Side-chain recognition between a minibinder and a type III secretion apparatus protein

The starting design is a 63-residue minibinder that lays two helices and their flanking loops against a largely helical type III secretion apparatus protein from Enterobacterales.

Target sequence: MNQKHDAAENQTEDMDVVFDELCQALMEGASYKDIYGIPQSTMDGLYAYAYEFYEQGKLKEAETFFRFLSIYDFYNTDYVMGLAAVYQLTKRYEKAVELYSLAFVLAKDDYRPLFHAGQCNLMLKKSSAALHCFESTFNGSDDLELKQKSSVYLTALKKNLTESEPAEG

Starting design: MSRKVSEEQRERLLEVLRPRLGGLLSDEEAEAIADLFIEYFEQAEDDLEEIERRFGIDFGRRR

In silico complex, binder last:
């Protein structure tokens, strides 16, 4: 069906205008969902679909939903965490680290993103970055299980560095 | 949707993101996040259309 455009032509589909509106909204602490009036119940429903796809291993579909959620609510760490997890599972570790870093800054009191960034940095062979991630998680987190997991990685990393130093000789 | 974000728009995004992210990110981290955001923004209309078509969700944006 070829319907006519909205009568309010002062708002356009021009991507330059949409991008500038998004930047202005982000500056003011808002996001696309606020601009478009998307109910939180709708966002929650989309998140449930994304998570179900993720659990089913339908990672392409999960990526699409988490990517959409992340752009429409930039400040929601669960959406960014979900997208980062998809990148980690599909071995796109550099993108995963970037998104986990964002999630950590946004959440502030949640060290799960930093722990996962550490895992991704190990896969990237960036041992110093991984060590920093696990040390920061161990020292900063109130989550005892996360601290214990981080300690396991720290012990392994420090042992490998010590053993590698004699063996490299 | 293949409209590319300009370098000027990218710089504006960086100016917006740095203060909102608490200034804790290195310049490289901020640039990487901005580039991912731009990539996702350039995909957003296609993602929205796919979600609307596939799952019958109406966001009320299309006309």
């Amino acid at each position: 069906m070829n319907q006519k455009h909205d009568a309010a032509e002062n708002q356009t589909e021009d991507m330059d205008v949409v991008f500038d509106e998004l930047c202005q909204a982000l500056m003011e602490g808002a996001s696309y969902k606020d601009i478009y009036g998307i109910p939180q119940s709708t966002m929650d429903g989309l998140y449930a679909y994304a998570y179900e796809f993720y659990e089913q291993g339908k990672l392409k579909e999960a990526e699409t939903f988490f990517r959409f959620l992340s752009i429409y609510d930039f400040y929601n760490t669960d959406y960014v965490m979900g997208l980062a997890a998809v990148y980690q599972l599909t071995k796109r570790y550099e993108k995963a680290v970037e998104l986990y870093s964002l999630a950590f800054v946004l959440a502030k009191d949640d060290y799960r993103p930093l722990f996962h960034a550490g895992q991704c940095n190990l896969m990237l062979k960036k041992s110093s970055a991984a060590l920093h991630c696990f040390e920061s998680t161990f020292n900063g987190s109130d989550d005892l299980e996360l601290k214990q997991k981080s300690s396991v990685y720290l012990t392994a990393l420090k042992k490998n560095l010590t053993e590698s130093e004699p063996a490299e000789g | 949707m293949s409209r590319k974000v300009s370098e000027e728009q990218r710089e504006r995004l960086l100016e917006v993101l740095r203060p909102r992210l608490g200034g804790l990110l290195s310049d490289e981290e901020a640039e990487a996040i901005a580039d991912l955001f731009i990539e996702y923004f350039e995909q957003a209309e296609d993602d929205l259309e796919e979600i609307e078509r596939r799952f019958g969700i109406d966001f009320g944006r299309r006309r």

The binder's first helix rests on target Phe19, Cys23, Leu26 and Phe74. Its second helix runs from target Leu102 past Ile71 to Phe68 and Phe65, forming salt bridges with target Lys95, Arg67 and Glu61. The binder's N-terminal loop touches target Met15, and its C-terminal loop reaches target Tyr36 and Ile38.

All structures and binding effects described here are predicted by computation, not measured in a laboratory. Each variant is made from, and compared with, the best design so far, called the incumbent.

Y40Q, in the second helix, is predicted to be harmful. Binder Tyr40 lies against target Arg67, Leu83 and Tyr87 and hydrogen-bonds to Tyr87. Glutamine keeps that bond and the Arg67 contact but gives up packing on Leu83 and Tyr87. The loss of the ring's broad surface probably accounts for the result, and the starting design remains the incumbent.

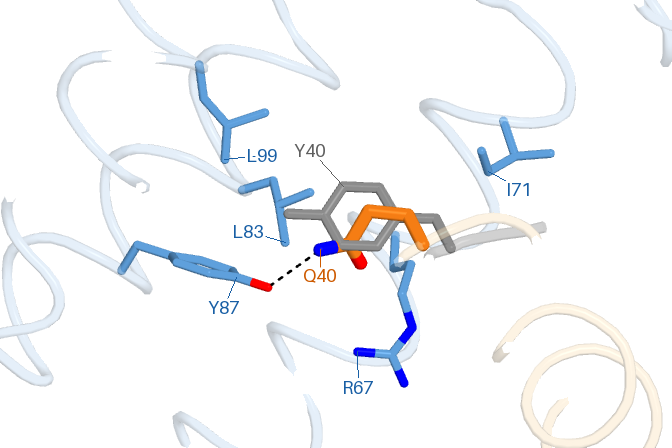
Y40Q near target Arg67, Ile71, Leu83, Tyr87 and Leu99, with the old side chain in gray, the new one in orange and the target's residues in blue. These views use one predicted model apiece and draw its polar contacts as dashes; the text follows the consensus of the predictions, so the two can differ.

I33V+L48I underperforms in silico and is set aside. Both edits lie in the second helix. Valine at 33 still meets target Leu102, while isoleucine at 48 keeps target Phe68 and adds Tyr72. These contacts do not explain the loss. A shorter chain at 33 or different branching at 48 may fit less closely, but the two effects cannot be separated.

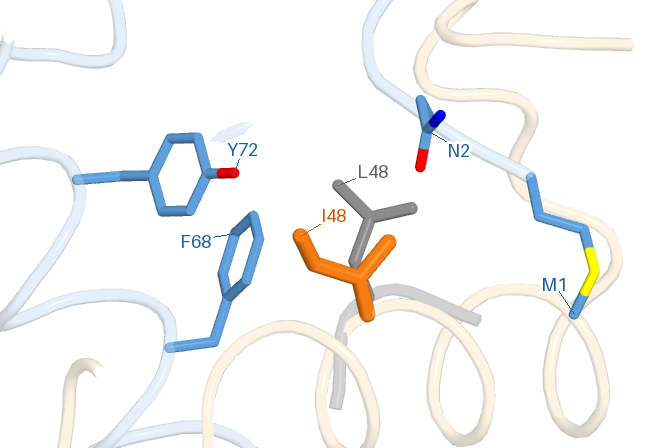
L48I beside target Met1, Asn2, Phe68 and Tyr72.

With L17R, in the first helix, the binder is less likely to bind, by the model. Arginine touches target Phe74 just as leucine does, but it brings a charge to a nonpolar contact and finds no acidic partner. The cost of shielding that charge from water is a plausible cause. Leucine stays.

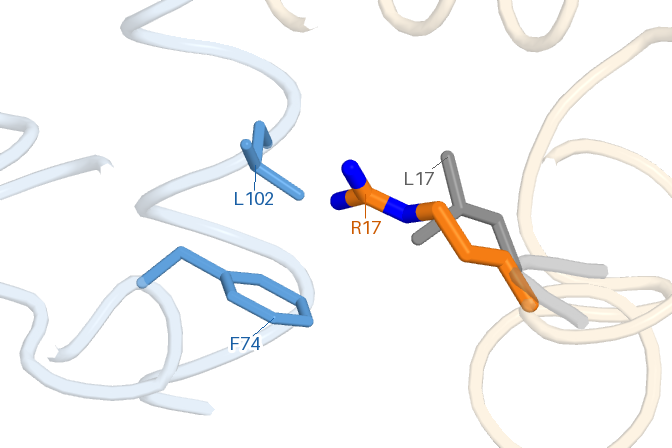
L17R next to target Phe74 and Leu102.

R12E+F59Y is predicted to make little difference and is not kept. In the first helix, glutamate at 12 replaces a salt bridge to target Asp20 with a like-charge approach, while still touching target Cys23. In the C-terminal loop, tyrosine at 59 keeps target Ile38 but loses Leu46 and Phe68. Both changes look unfavorable, although new packing elsewhere, including binder Phe37 on target Leu102, may compensate.

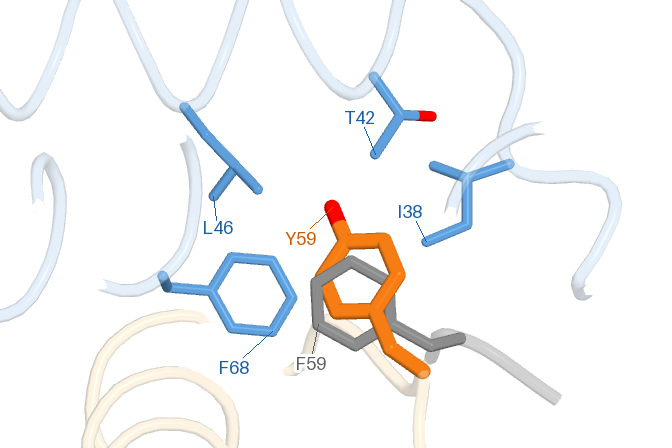
F59Y with target Ile38, Thr42, Leu46 and Phe68.

E29D+A32M, early in the second helix, gives a predicted loss and is dropped. Neither acid at 29 has a steady target contact, and methionine at 32 rests on target Glu98 as alanine does. The contacts offer no explanation, and neither edit can be blamed individually.

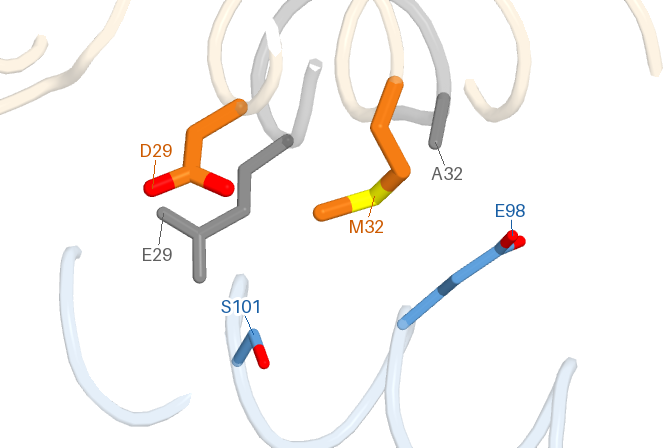
A32M and E29D near target Glu98 and Ser101.

R61D leaves predicted binding about where it was. In the C-terminal loop, binder Arg61 leans on target Tyr36, whereas aspartate makes no steady contact. That peripheral touch seems to contribute little, and the incumbent stands.

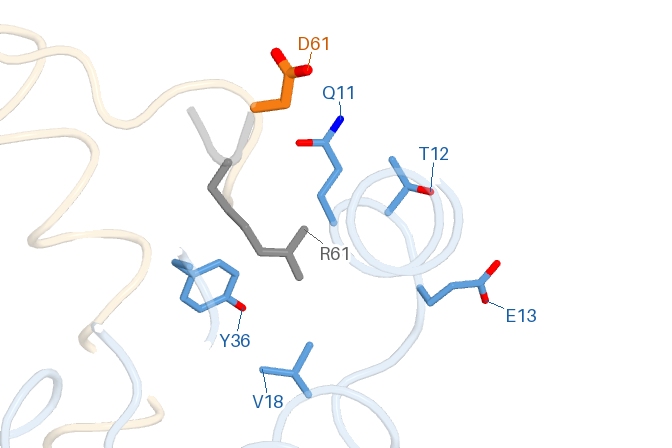
R61D near target Gln11, Thr12, Glu13, Val18 and Tyr36.

R3Y+L24Q outperforms the starting design in silico and becomes the incumbent. In the N-terminal loop, binder Arg3 touches only target Met15. Tyrosine spreads over target Thr12, Met15 and Asp16 and hydrogen-bonds to Asp16, suiting a patch that mixes nonpolar and acidic groups. Between the helices, glutamine at 24 settles against target Val105, where leucine has no steady contact. Either edit could supply the gain. Binder Phe41 loses its touch on target Tyr32 here, as it does in several poorer variants, so that contact seems not to decide outcomes.

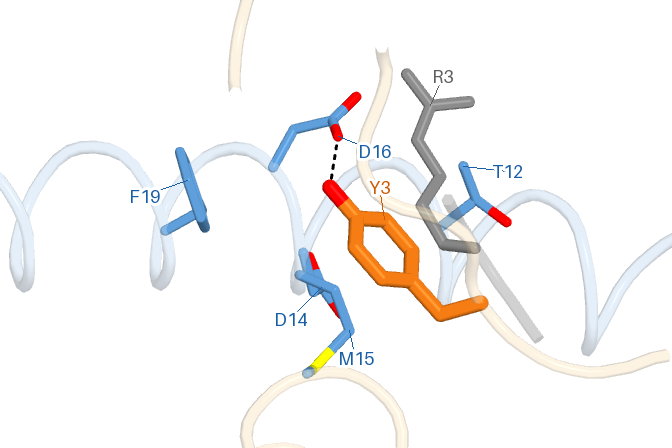
R3Y against target Thr12, Asp14, Met15, Asp16 and Phe19.

Y40Q+A44L is predicted to be helpful, and both edits are carried forward. Binder Ala44, in the second helix, has no steady target contact, but leucine reaches target Met15, Phe68, Ile71 and Tyr72, apparently filling a hydrophobic hollow. Glutamine at 40 keeps the hydrogen bond to target Tyr87 and touches Arg67 and Leu83, while giving up the ring's packing on Ile71 and Tyr87. Binder Arg20 also gains hydrogen bonds to the target backbone at Leu26 and Met27.

Since Y40Q alone is a predicted loss in the starting design, Leu44 is the likelier source of the gain. It is not tested alone, however, and the smaller residue at 40 may help accommodate it.

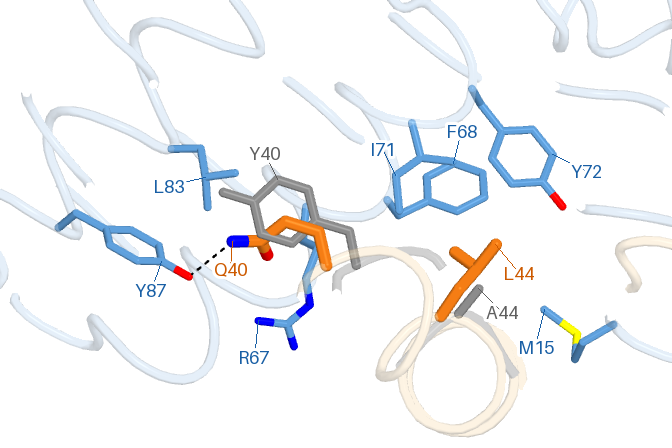
Y40Q and A44L among target Met15, Arg67, Phe68, Ile71, Tyr72, Leu83 and Tyr87.

A32L is predicted to be harmless but brings no gain, so alanine stays. Leucine lies on target Glu98 just as alanine does, and an acidic neighbor probably offers little reward for extra hydrocarbon. The result also argues against bulk at 32 as the sole cause of the predicted loss with E29D+A32M.

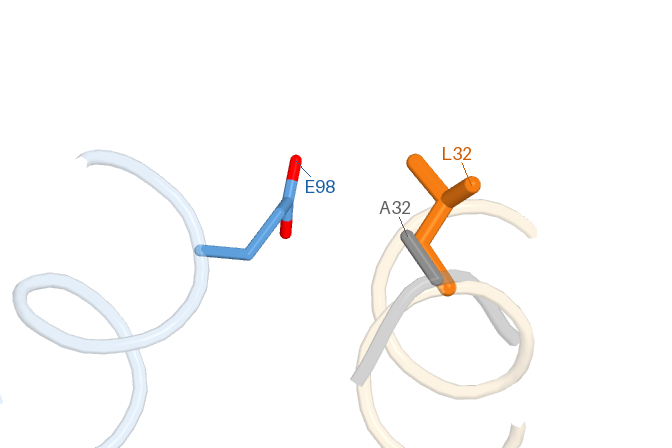
A32L beside target Glu98.

Y3K+R20Q performs much like the incumbent in silico and is not adopted. Lysine at 3 still packs on target Met15 and Asp16, exchanging tyrosine's hydrogen bond for a salt bridge to Asp16. Glutamine at 20, in the first helix, keeps the backbone bond to target Leu26, loses the one to Met27, and hydrogen-bonds to target Tyr75 instead of packing on it. Both sites appear to accept more than one polar arrangement.

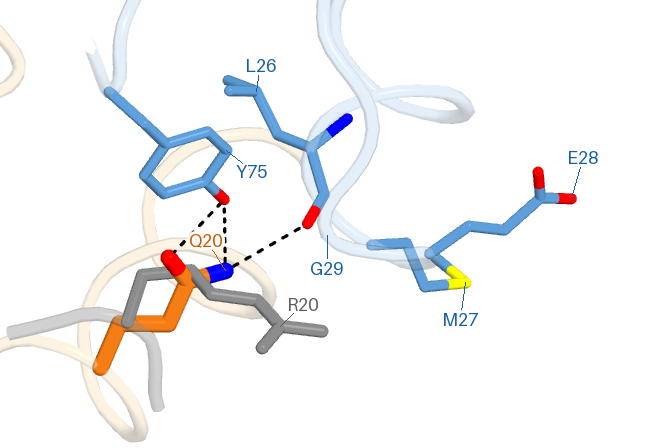
R20Q near target Leu26, Met27, Glu28, Gly29 and Tyr75.

For L25V+L44Y, the model finds binding about as likely as before. The shorter valine at 25, between the helices, only grazes target Val105. Tyrosine at 44 keeps all of leucine's partners and adds a hydrogen bond to target Tyr72, while binder Leu48 loses contact with that residue. The hollow seems to have room for a ring, though small gains and losses may cancel. Both leucines remain.

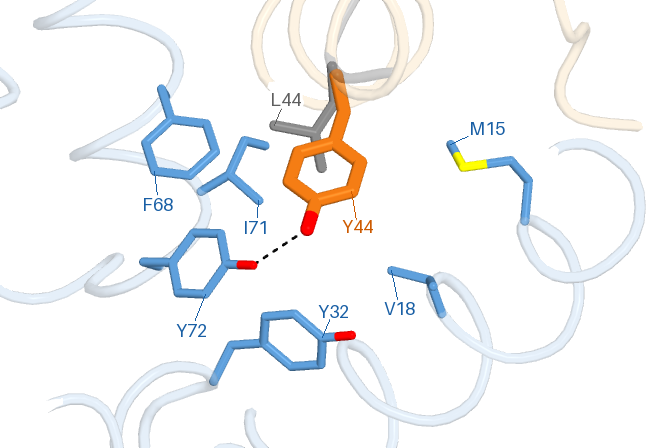
L44Y among target Met15, Val18, Tyr32, Phe68, Ile71 and Tyr72.

E39Q is neutral in the prediction and is left out. This second-helix edit converts a salt bridge with target Lys95 into a hydrogen bond to the same residue. A neutral amide apparently serves this lysine about as well as an acid.

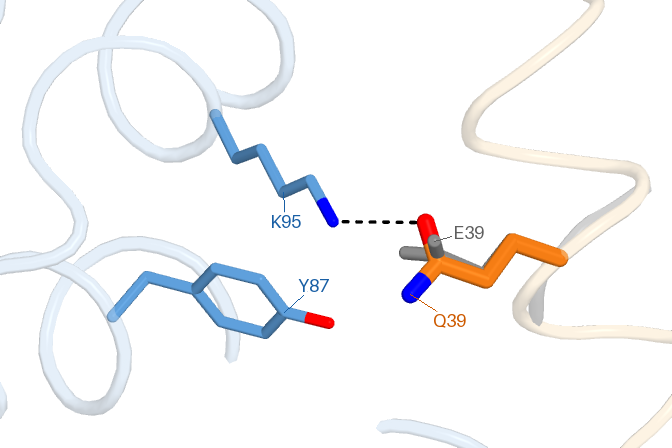
E39Q with target Tyr87 and Lys95.

L21V+I33K yields neither a predicted gain nor a loss, and the incumbent holds. At the end of the first helix, either residue at 21 merely brushes the target around Leu102 and Val105. Lysine at 33 leaves target Glu98 but keeps Leu102, and it packs on and hydrogen-bonds to target Ser101. Its hydrocarbon stem may stand in for isoleucine, with the new bond offsetting lost packing by binder Leu25 and Ala32.

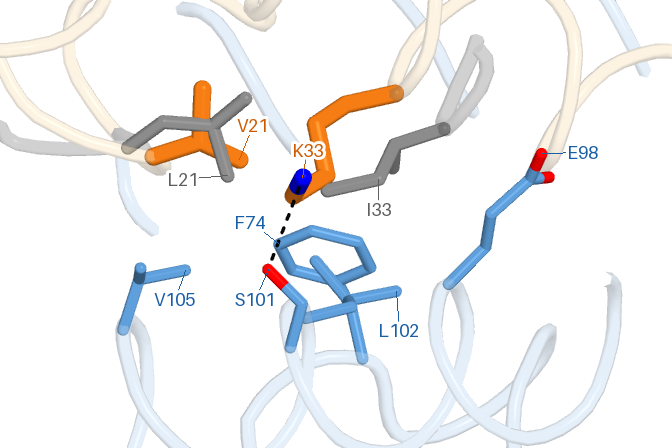
I33K and L21V near target Phe74, Glu98, Ser101, Leu102 and Val105.

F41M+D47S, in the second helix, comes out about level in silico and is not retained. Methionine at 41 keeps target Phe19 and Leu22, loses Met15 and Val18, and picks up Ile71. Serine at 47 replaces the salt bridge to target Arg67 with hydrogen bonds to that residue and the backbone of target Thr64. Binder Gln40 and Gln43 also bond to Arg67, so a neutral polar network may be substituting for the charge pair.

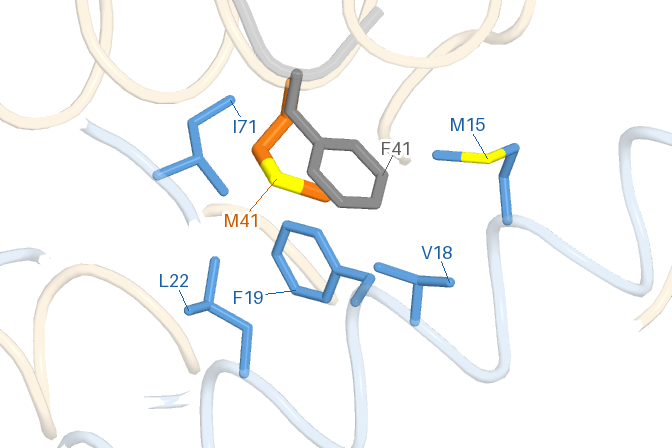
F41M against target Met15, Val18, Phe19, Leu22 and Ile71.

E29K has no clear effect on predicted binding. Binder Glu29 hardly reaches target Glu98, whereas lysine packs against it and forms a salt bridge. Such a pair at the rim of an interface competes with water, which may explain why it earns so little. Glutamate stays.

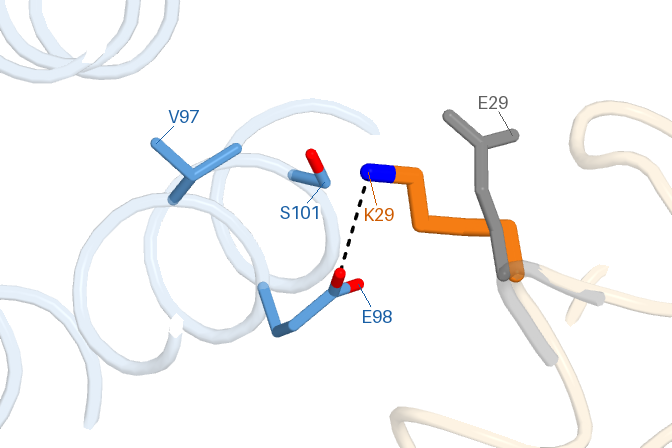
E29K near target Val97, Glu98 and Ser101.

R63P is predicted to be harmless, with no advantage that would carry it forward. The binder's terminal arginine has no steady contact in the incumbent, and proline only skims target Tyr36. Binder Arg20 also stops packing on target Tyr75, with no evident cost.

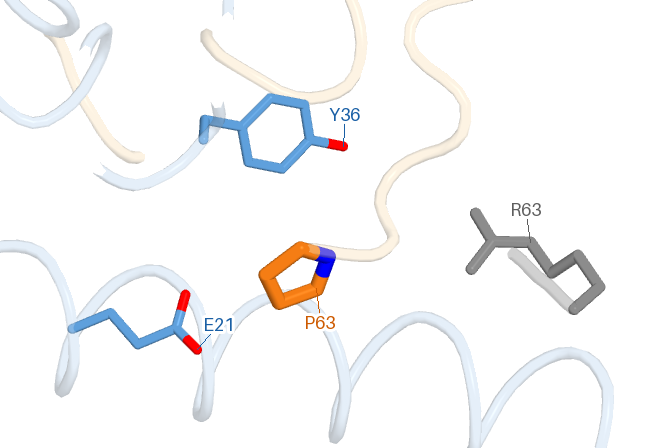
R63P near target Glu21 and Tyr36, with the old binder laid onto the new pose.

By the model, E45R+R54I is about as likely to bind as the incumbent, which stays in place. Both sites are in the second helix. Position 45 touches target Met15 with either charge. Isoleucine at 54 gives up the salt bridge to target Glu61 but keeps the packing on target Phe65, suggesting that this charge pair is dispensable, at least in this combination.

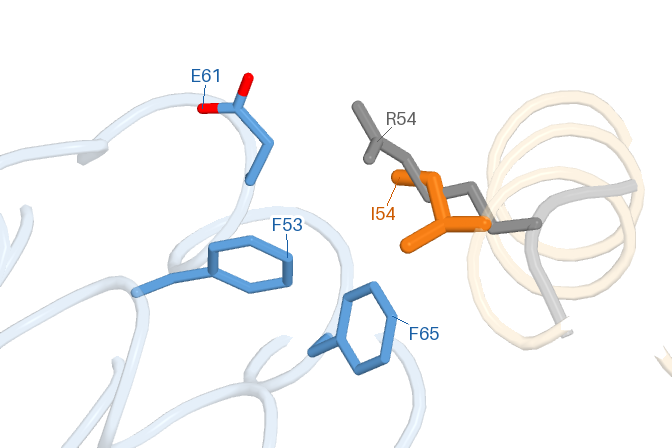
R54I beside target Phe53, Glu61 and Phe65.

R62Y produces a predicted gain and becomes the incumbent. In the C-terminal loop, binder Arg62 makes only glancing contact with target Glu9 and Gln11. Tyrosine sits at a different site, lying along target Tyr36, Gly37, Ile38 and Pro39 and hydrogen-bonding to target Thr42. Binder Arg63 now forms a salt bridge with target Glu21 and packs on Tyr36. The ring seems to anchor a loosely held tail, with a flat face for the largely nonpolar surface and a hydroxyl for its polar edge.

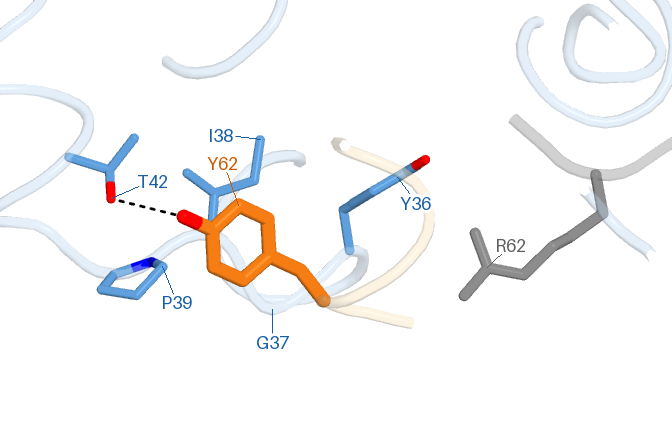
R62Y against target Tyr36, Gly37, Ile38, Pro39 and Thr42, with the old binder laid onto the new pose.

The best design overall carries R3Y+L24Q+Y40Q+A44L+R62Y. It far outperforms the starting design in silico, and its interface is predicted with confidence.

Final design: MSYKVSEEQRERLLEVLRPRLGGQLSDEEAEAIADLFIEQFEQLEDDLEEIERRFGIDFGRYR

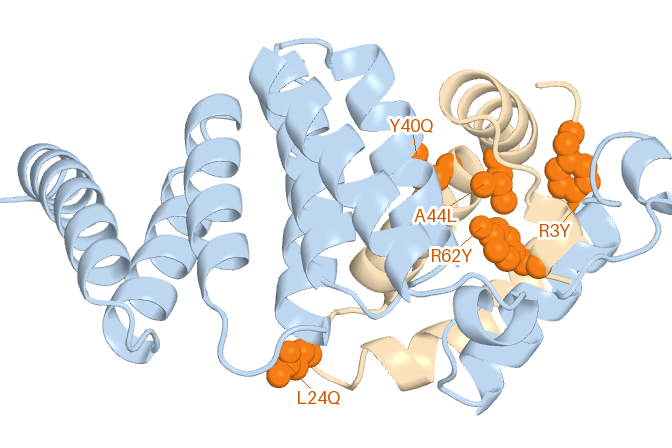
The whole final complex, with the target in pale blue, the binder in pale orange and the side chains that differ from the start as orange spheres.

For this target, the predictions favor a hydrophobic center with anchors at both ends. Binder Val16, Leu17, Phe37 and Phe41 cover the target surface around Phe19, Leu22, Leu26 and Phe74, and binder Leu48, Ile51, Phe55 and Phe59 continue over target Leu46, Phe65 and Phe68, though several of these are never varied. Position 44 is best given a large side chain, leucine or perhaps tyrosine, that reaches target Met15, Phe68, Ile71 and Tyr72. Position 40 hydrogen-bonds to target Tyr87 in every form tried, through tyrosine or, alongside a filled position 44, glutamine. At the ends, the predictions favor tyrosine at 62 against the target's Tyr36 to Pro39 stretch, and a residue at 3 that both covers target Met15 and bonds to Asp16, a benefit not separated from that of glutamine at 24.

The predictions argue against arginine at 17, against removing the ring at 40 while 44 remains alanine, and against the pairs I33V+L48I and E29D+A32M, whose causes are unresolved. Variants that make or break salt bridges with target Asp20, Glu61, Arg67, Lys95 or Glu98 change predicted binding little. The predicted gains come where a side chain with little or no contact is replaced by one that fits against more of the target.